Engineer: The target is a DUF1883 domain-containing protein from Morganellaceae, possibly just one domain of it: MPSVSHVLTREYLESETTLSITCSHQTNVLVMDDENYAAFKNDEPYDWIGGFSSVFPVRITVSTPGYWNIVFSLPDTLSSSEFDYVINKR

The starting design is an 86-residue minibinder: VTVTVEWFASDVPGFASHRLTIDGRLRGQEVNNMPEDIRRRLRELLRDLVPLDEERGRATLELSEDDAEALRYEYHRRIMRFLRSL

Where do they meet?

Analyst: Mainly along the target's stretch from Pro45 to Phe52. The binder's third strand pairs with the backbone of target Trp48 and Gly50, and its second helix lies against target Tyr46, Trp48 and Phe52. Binder Arg27 and Arg72 form salt bridges with target Asp47. All structures and binding effects here are computer predictions, not measurements.

Engineer: What do R56E and E69P do to the starting design?

Analyst: Predicted affinity is essentially unchanged. Binder positions 56, in a loop, and 69, in the second helix, make no steady target contact before or after. Elsewhere, binder Ile38 and Arg84 gain contacts while Met80 leaves target Trp48. The starting design remains the parent sequence.

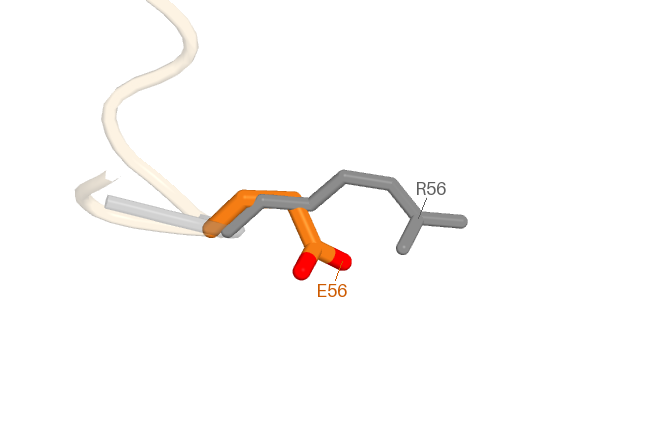
R56E, with no target residue near enough to draw; in close-ups the old side chain is gray, the new one orange and target residues blue. The close-ups each come from a single predicted structure, whose polar contacts are dashed; the description keeps to bonds found in a majority of the models.

Engineer: What about H76I with M80Y?

Analyst: This candidate is predicted to bind worse and is dropped. In the parent's second helix, His76 hydrogen-bonds to the backbone of target Tyr46 and rests on Trp48, while Met80 touches both. The candidate has no reliable pose. Isoleucine cannot make that hydrogen bond and tyrosine may be too bulky, but the two effects cannot be separated.

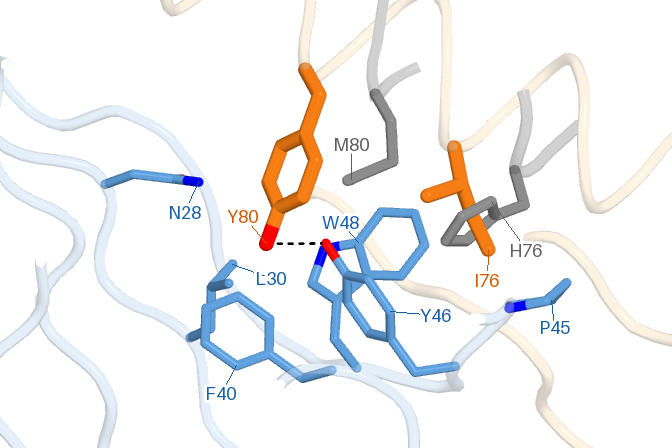
H76I and M80Y near target Tyr46 and Trp48.

Engineer: And L83E?

Analyst: Predicted affinity increases greatly, and this becomes the parent sequence. Leu83, late in the binder's second helix, lay against target Phe52, whereas the glutamate has no steady partner. The pose shifts: binder Met80 and Arg81 reach target Asn28, and Arg81 also meets Phe52, while binder Tyr73 and Leu86 lose their contacts. Removing a hydrophobic side chain may let the helix settle into a better position.

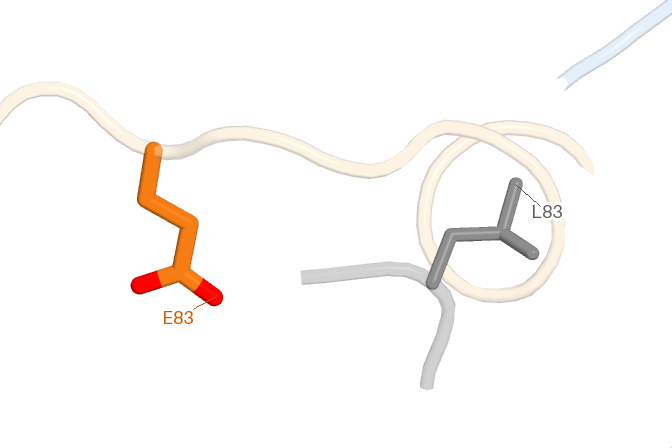
L83E, with no target residue close enough to show.

Engineer: How does a candidate with L26Y, I79W and F82N fare?

Analyst: It is far less likely to bind, by the model, so the parent stays. All three replacements alter hydrophobic contacts: binder Leu26 with target Ile49, Ile79 with target Trp48, and Phe82 with target Asn28, Phe52, Leu74 and Pro75. No dependable pose emerges. Larger rings may crowd the first two spots, and asparagine gives up an aromatic surface, but no one replacement can be blamed.

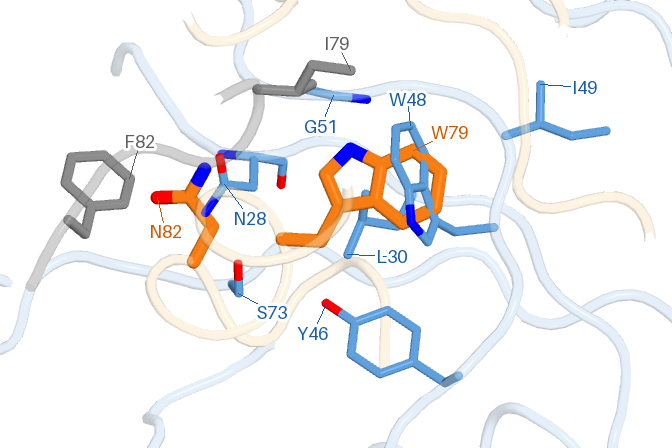
I79W and F82N near target Asn28, Leu30 and Trp48.

Engineer: What happens with L26R alone?

Analyst: It is predicted to destabilize the complex severely and is not kept. Leu26, on the binder's third strand, sits against target Ile49, and with arginine there the binder cannot be placed with confidence. A compact nonpolar side chain probably suits that isoleucine better than a long, charged one.

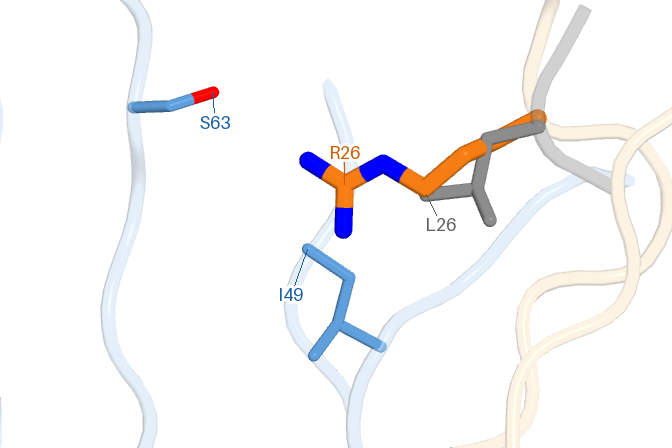
L26R beside target Ile49 and Ser63.

Engineer: What about A16L, E30N and N33G together?

Analyst: The candidate is predicted to bind better, and all three carry forward. Binder Glu30, on the third strand, leaned on target Trp48, while Asn30 only grazes Trp48 and Gly50 through Phe52. Binder positions 16 and 33 have no steady contact either way. Nearby, binder Val31 takes over target Val58 from Asn32, which now touches target Val55 and hydrogen-bonds to the backbone of Pro57. Glycine may help this loop adjust, though no replacement is isolated.

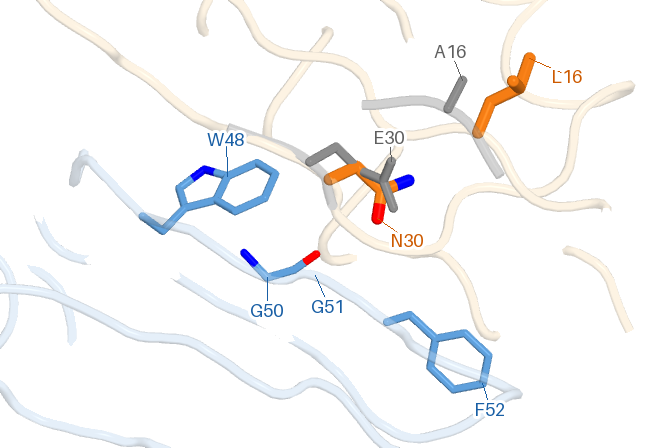
A16L and E30N, with target Trp48, Gly50, Gly51 and Phe52.

Engineer: What does F15L do?

Analyst: Predicted affinity decreases, so phenylalanine stays. From a binder loop, Phe15 reaches target Val55, and the smaller leucine does not, presumably for lack of length and surface. Other contacts go too: binder Asp11 with target Arg59, Val31 with target Val58, and Asn32 with target Val55.

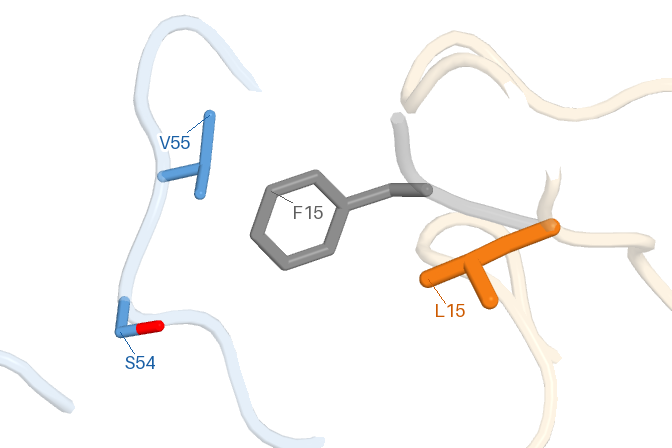
F15L near target Ser54 and Val55.

Engineer: And the combination of Q29E, R72W and I79V?

Analyst: That is predicted to bind much worse and is set aside. Binder Glu29 keeps the glutamine's backbone pairing and its contact with target Ile49, and Val79 still touches target Trp48. Binder Trp72 lies on target Pro45 and Tyr46, giving up the arginine's salt bridge to Asp47. Binder Asp11, Phe15 and Val31 also lose contacts. The missing salt bridge is a plausible cause, but the added negative charge or smaller valine could contribute.

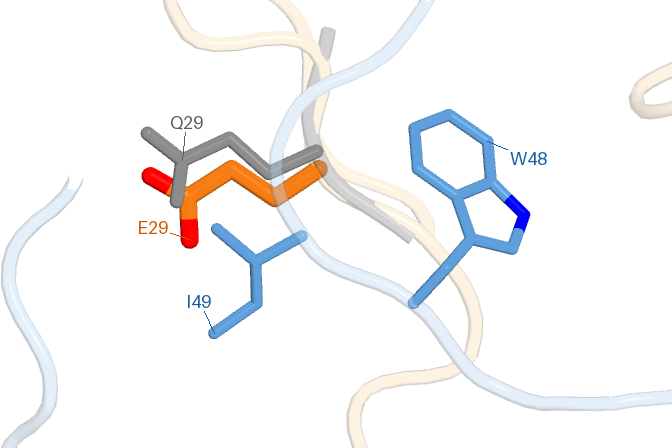
Q29E beside target Trp48 and Ile49.

Engineer: How about F82H?

Analyst: The model makes it less likely to bind, and the parent is retained. Binder Phe82, in the second helix, rests on target Phe52, whereas histidine holds no steady contact. Its smaller, more polar ring is probably a poorer partner for that phenylalanine.

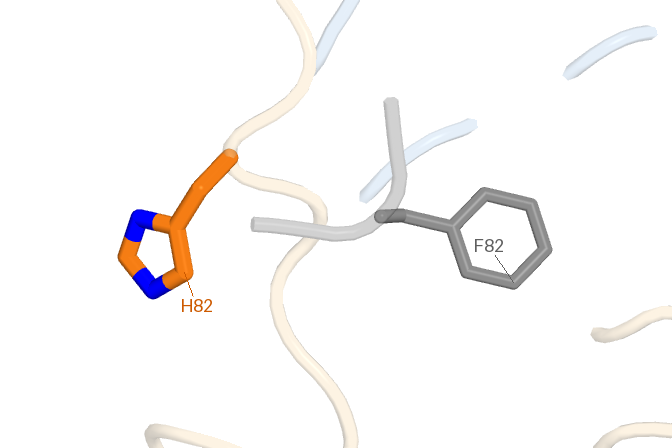
F82H, with no target residue within drawing range.

Engineer: What is the effect of R25D?

Analyst: Predicted affinity decreases sharply, so it is not adopted. Arg25, on the binder's third strand, forms a salt bridge with target Asp47. The aspartate candidate finds no trustworthy pose, likely because an attraction has become a repulsion.

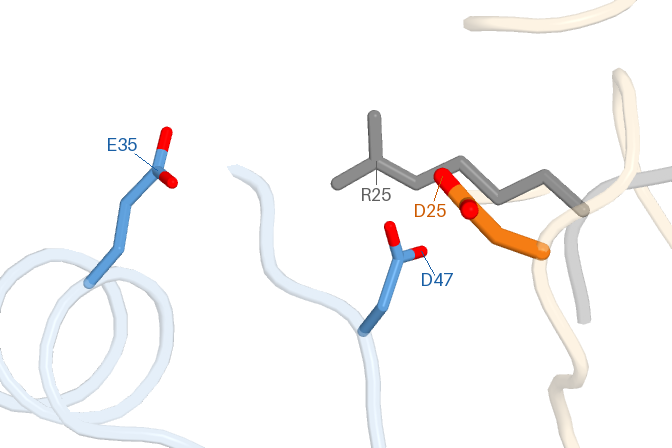
R25D near target Glu35 and Asp47.

Engineer: What about E54P with E74R?

Analyst: It is predicted to bind about as well as the parent, which stays. Binder position 54 is in a loop and 74 is in the second helix, and neither engages the target steadily with either side chain. That may be why the pair is tolerated.

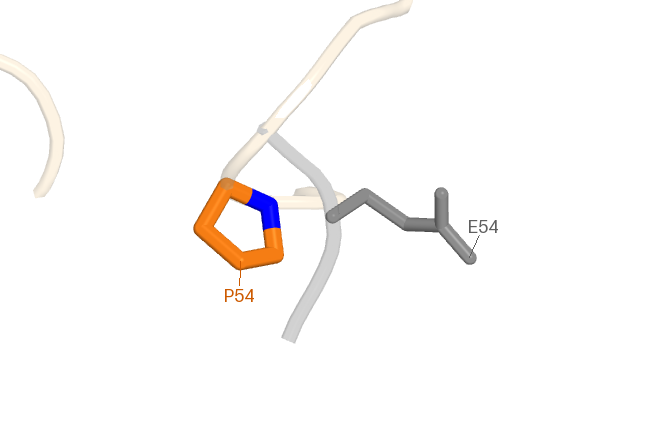
E54P, with no target residue near enough to appear.

Engineer: And R27V, H76M and F82M?

Analyst: Together they are predicted to destabilize the complex heavily, and none is kept. In the parent, Arg27 makes a salt bridge to target Asp47 and pairs with the backbone of Trp48. Binder His76 touches target Tyr46 and hydrogen-bonds to Trp48, and binder Phe82 meets target Phe52. The candidate's placement is uncertain. It gives up a charge and two rings at once, so any of them could matter.

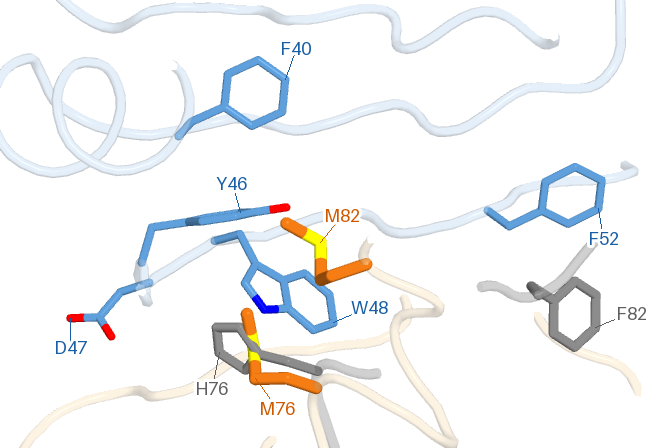
H76M and F82M near target Tyr46, Trp48 and Phe52.

Engineer: How does F82Y compare with the parent?

Analyst: It is predicted to bind worse, so Phe82 remains. The tyrosine still rests on target Phe52, and binder Glu83 even gains a hydrogen bond to target Ser73, so the contacts do not explain the decline. Taken with histidine, it suggests this position prefers a wholly nonpolar ring.

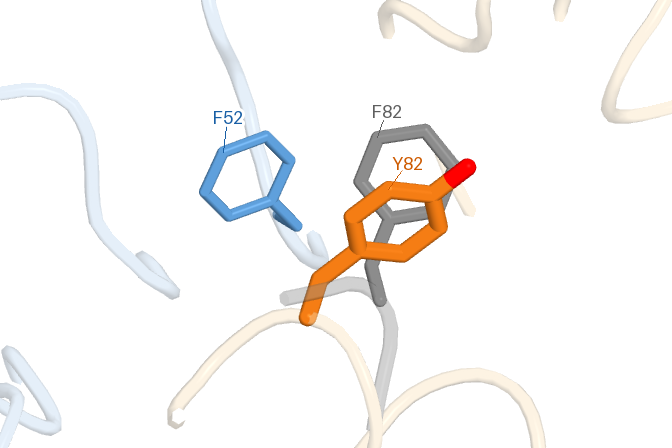
F82Y beside target Phe52.

Engineer: What do A9P and E36L do?

Analyst: Predicted affinity holds about level, and the parent is unchanged. Neither binder position, in the first strand and first helix respectively, has a steady target contact. Binder Asn30 gains contact with target Trp48, while binder Asp11, Phe15 and Val31 lose theirs with target Arg59, Val55 and Val58. Losing those contacts is therefore not always costly, which tempers the explanation for F15L.

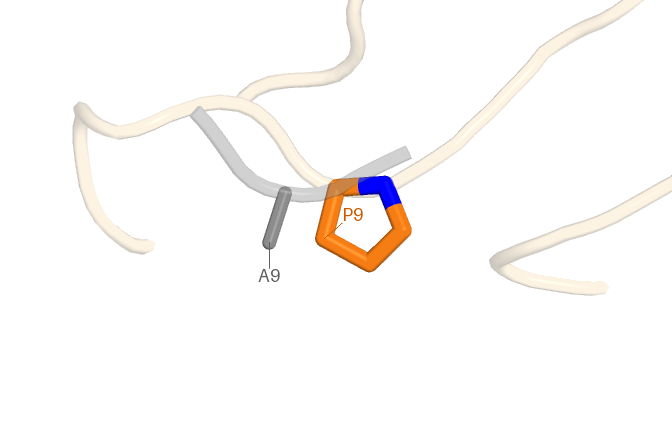
A9P, with no target residue close enough to draw.

Engineer: What about Q29W with N32M?

Analyst: By the model, this candidate is much less likely to bind, and it is discarded. Binder Gln29 pairs with the backbone of target Trp48 and Gly50 and touches Ile49. Binder Asn32 hydrogen-bonds to target Ser53 and the backbone of Val55 and Pro57. No convincing pose remains. Tryptophan may crowd the strand pairing, and methionine lacks asparagine's amide, so either could be responsible.

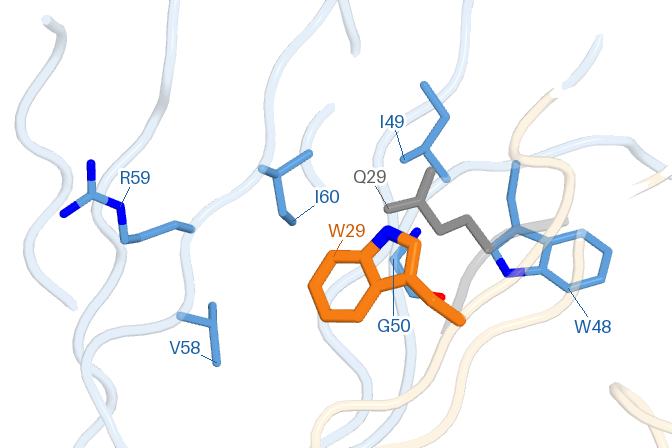
Q29W near target Trp48, Ile49, Gly50 and Ile60.

Engineer: And H18E with E54P?

Analyst: The pair is predicted to stabilize the complex, giving a new parent sequence. Neither binder position 18, on the second strand, nor 54 contacts the target steadily, though binder His76 gains a hydrogen bond to target Tyr46. E54P made little difference alongside E74R, which hints at H18E, but that replacement never appears alone. Any effect is probably indirect.

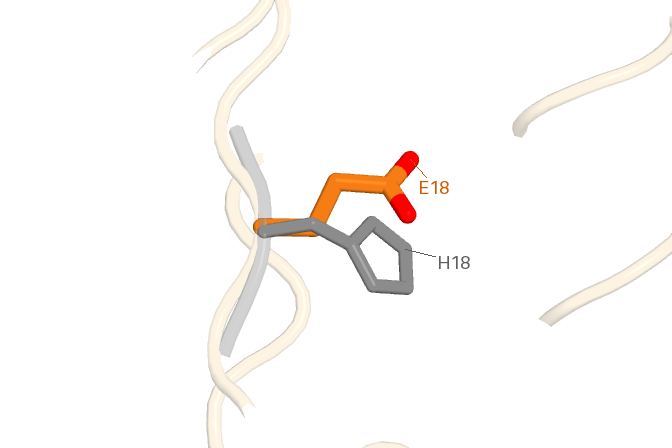
H18E, with no target residue near enough to show.

Engineer: What does R81E do?

Analyst: Predicted affinity increases, and the replacement joins the parent sequence. Arg81, in the binder's second helix, touched target Phe52 and made a backbone hydrogen bond to Asn28. The glutamate does neither, and binder Met80 loses contacts too. However, binder Arg25 gains a salt bridge to target Glu35, and binder Gln29 and Asn30 gain hydrogen bonds to target Trp48. The benefit may come from better seating of the third strand.

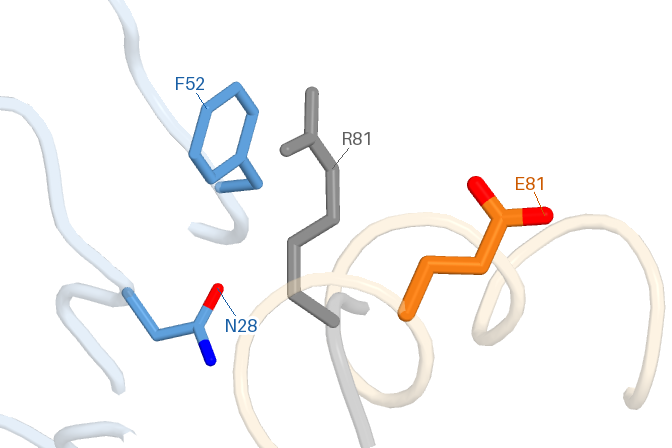
R81E near target Asn28 and Phe52.

Engineer: How about N32I with R78L?

Analyst: It is predicted to bind far worse, and the parent stands. Binder Asn32 hydrogen-bonds to target Ser53, Val55 and Pro57, while Arg78, in the second helix, lies against target Phe52. The candidate has no well-defined pose. As with N32M, a nonpolar side chain displaces the amide, which points to Asn32, although both cases include another replacement.

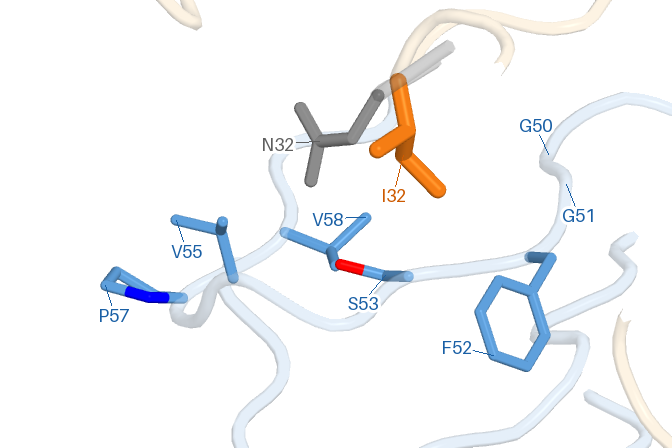
N32I near target Ser53, Val55 and Pro57.

Engineer: Which design comes out best overall?

Analyst: The one carrying A16L, H18E, E30N, N33G, E54P, R81E and L83E. It is predicted to bind far better than the start, with a confidently modelled interface. Its sequence is: VTVTVEWFASDVPGFLSERLTIDGRLRGQNVNGMPEDIRRRLRELLRDLVPLDPERGRATLELSEDDAEALRYEYHRRIMEFERSL

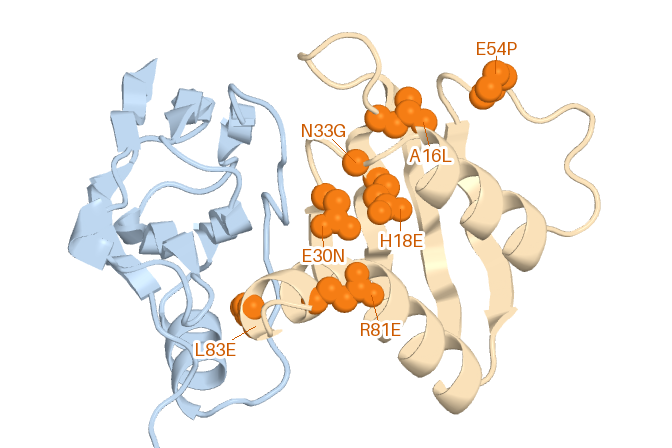
The final complex, with the target pale blue, the binder pale orange and side chains that differ from the start as orange spheres.

Engineer: So what does this target want from a binder?

Analyst: The predictions favor a strand paired with the backbone of target Trp48 and Gly50, through binder Gln29 and Val31, with nonpolar Leu26 against target Ile49. They favor positive charge around target Asp47, from binder Arg25, Arg27 and Arg72, with Arg25 also reaching target Glu35. In the binder's loops, they favor Phe15 at target Val55 and an amide at 32 for hydrogen bonds to target Ser53, Val55 and Pro57.

Along the helix, binder Tyr75, His76 and Ile79 cover target Trp48, and Phe82 meets target Phe52. Glutamate is favored at binder 81 and 83, with Glu83 ending up hydrogen-bonded to target Ser73. The support is firmest at binder positions 15, 25, 26, 81, 82 and 83, each changed alone. The predictions argue against acid at 25, arginine at 26, leucine at 15 or 83 and polar rings at 82. Less certainly, they disfavor bulky aromatics at 29 or 79 and nonpolar replacements at 32 or 76.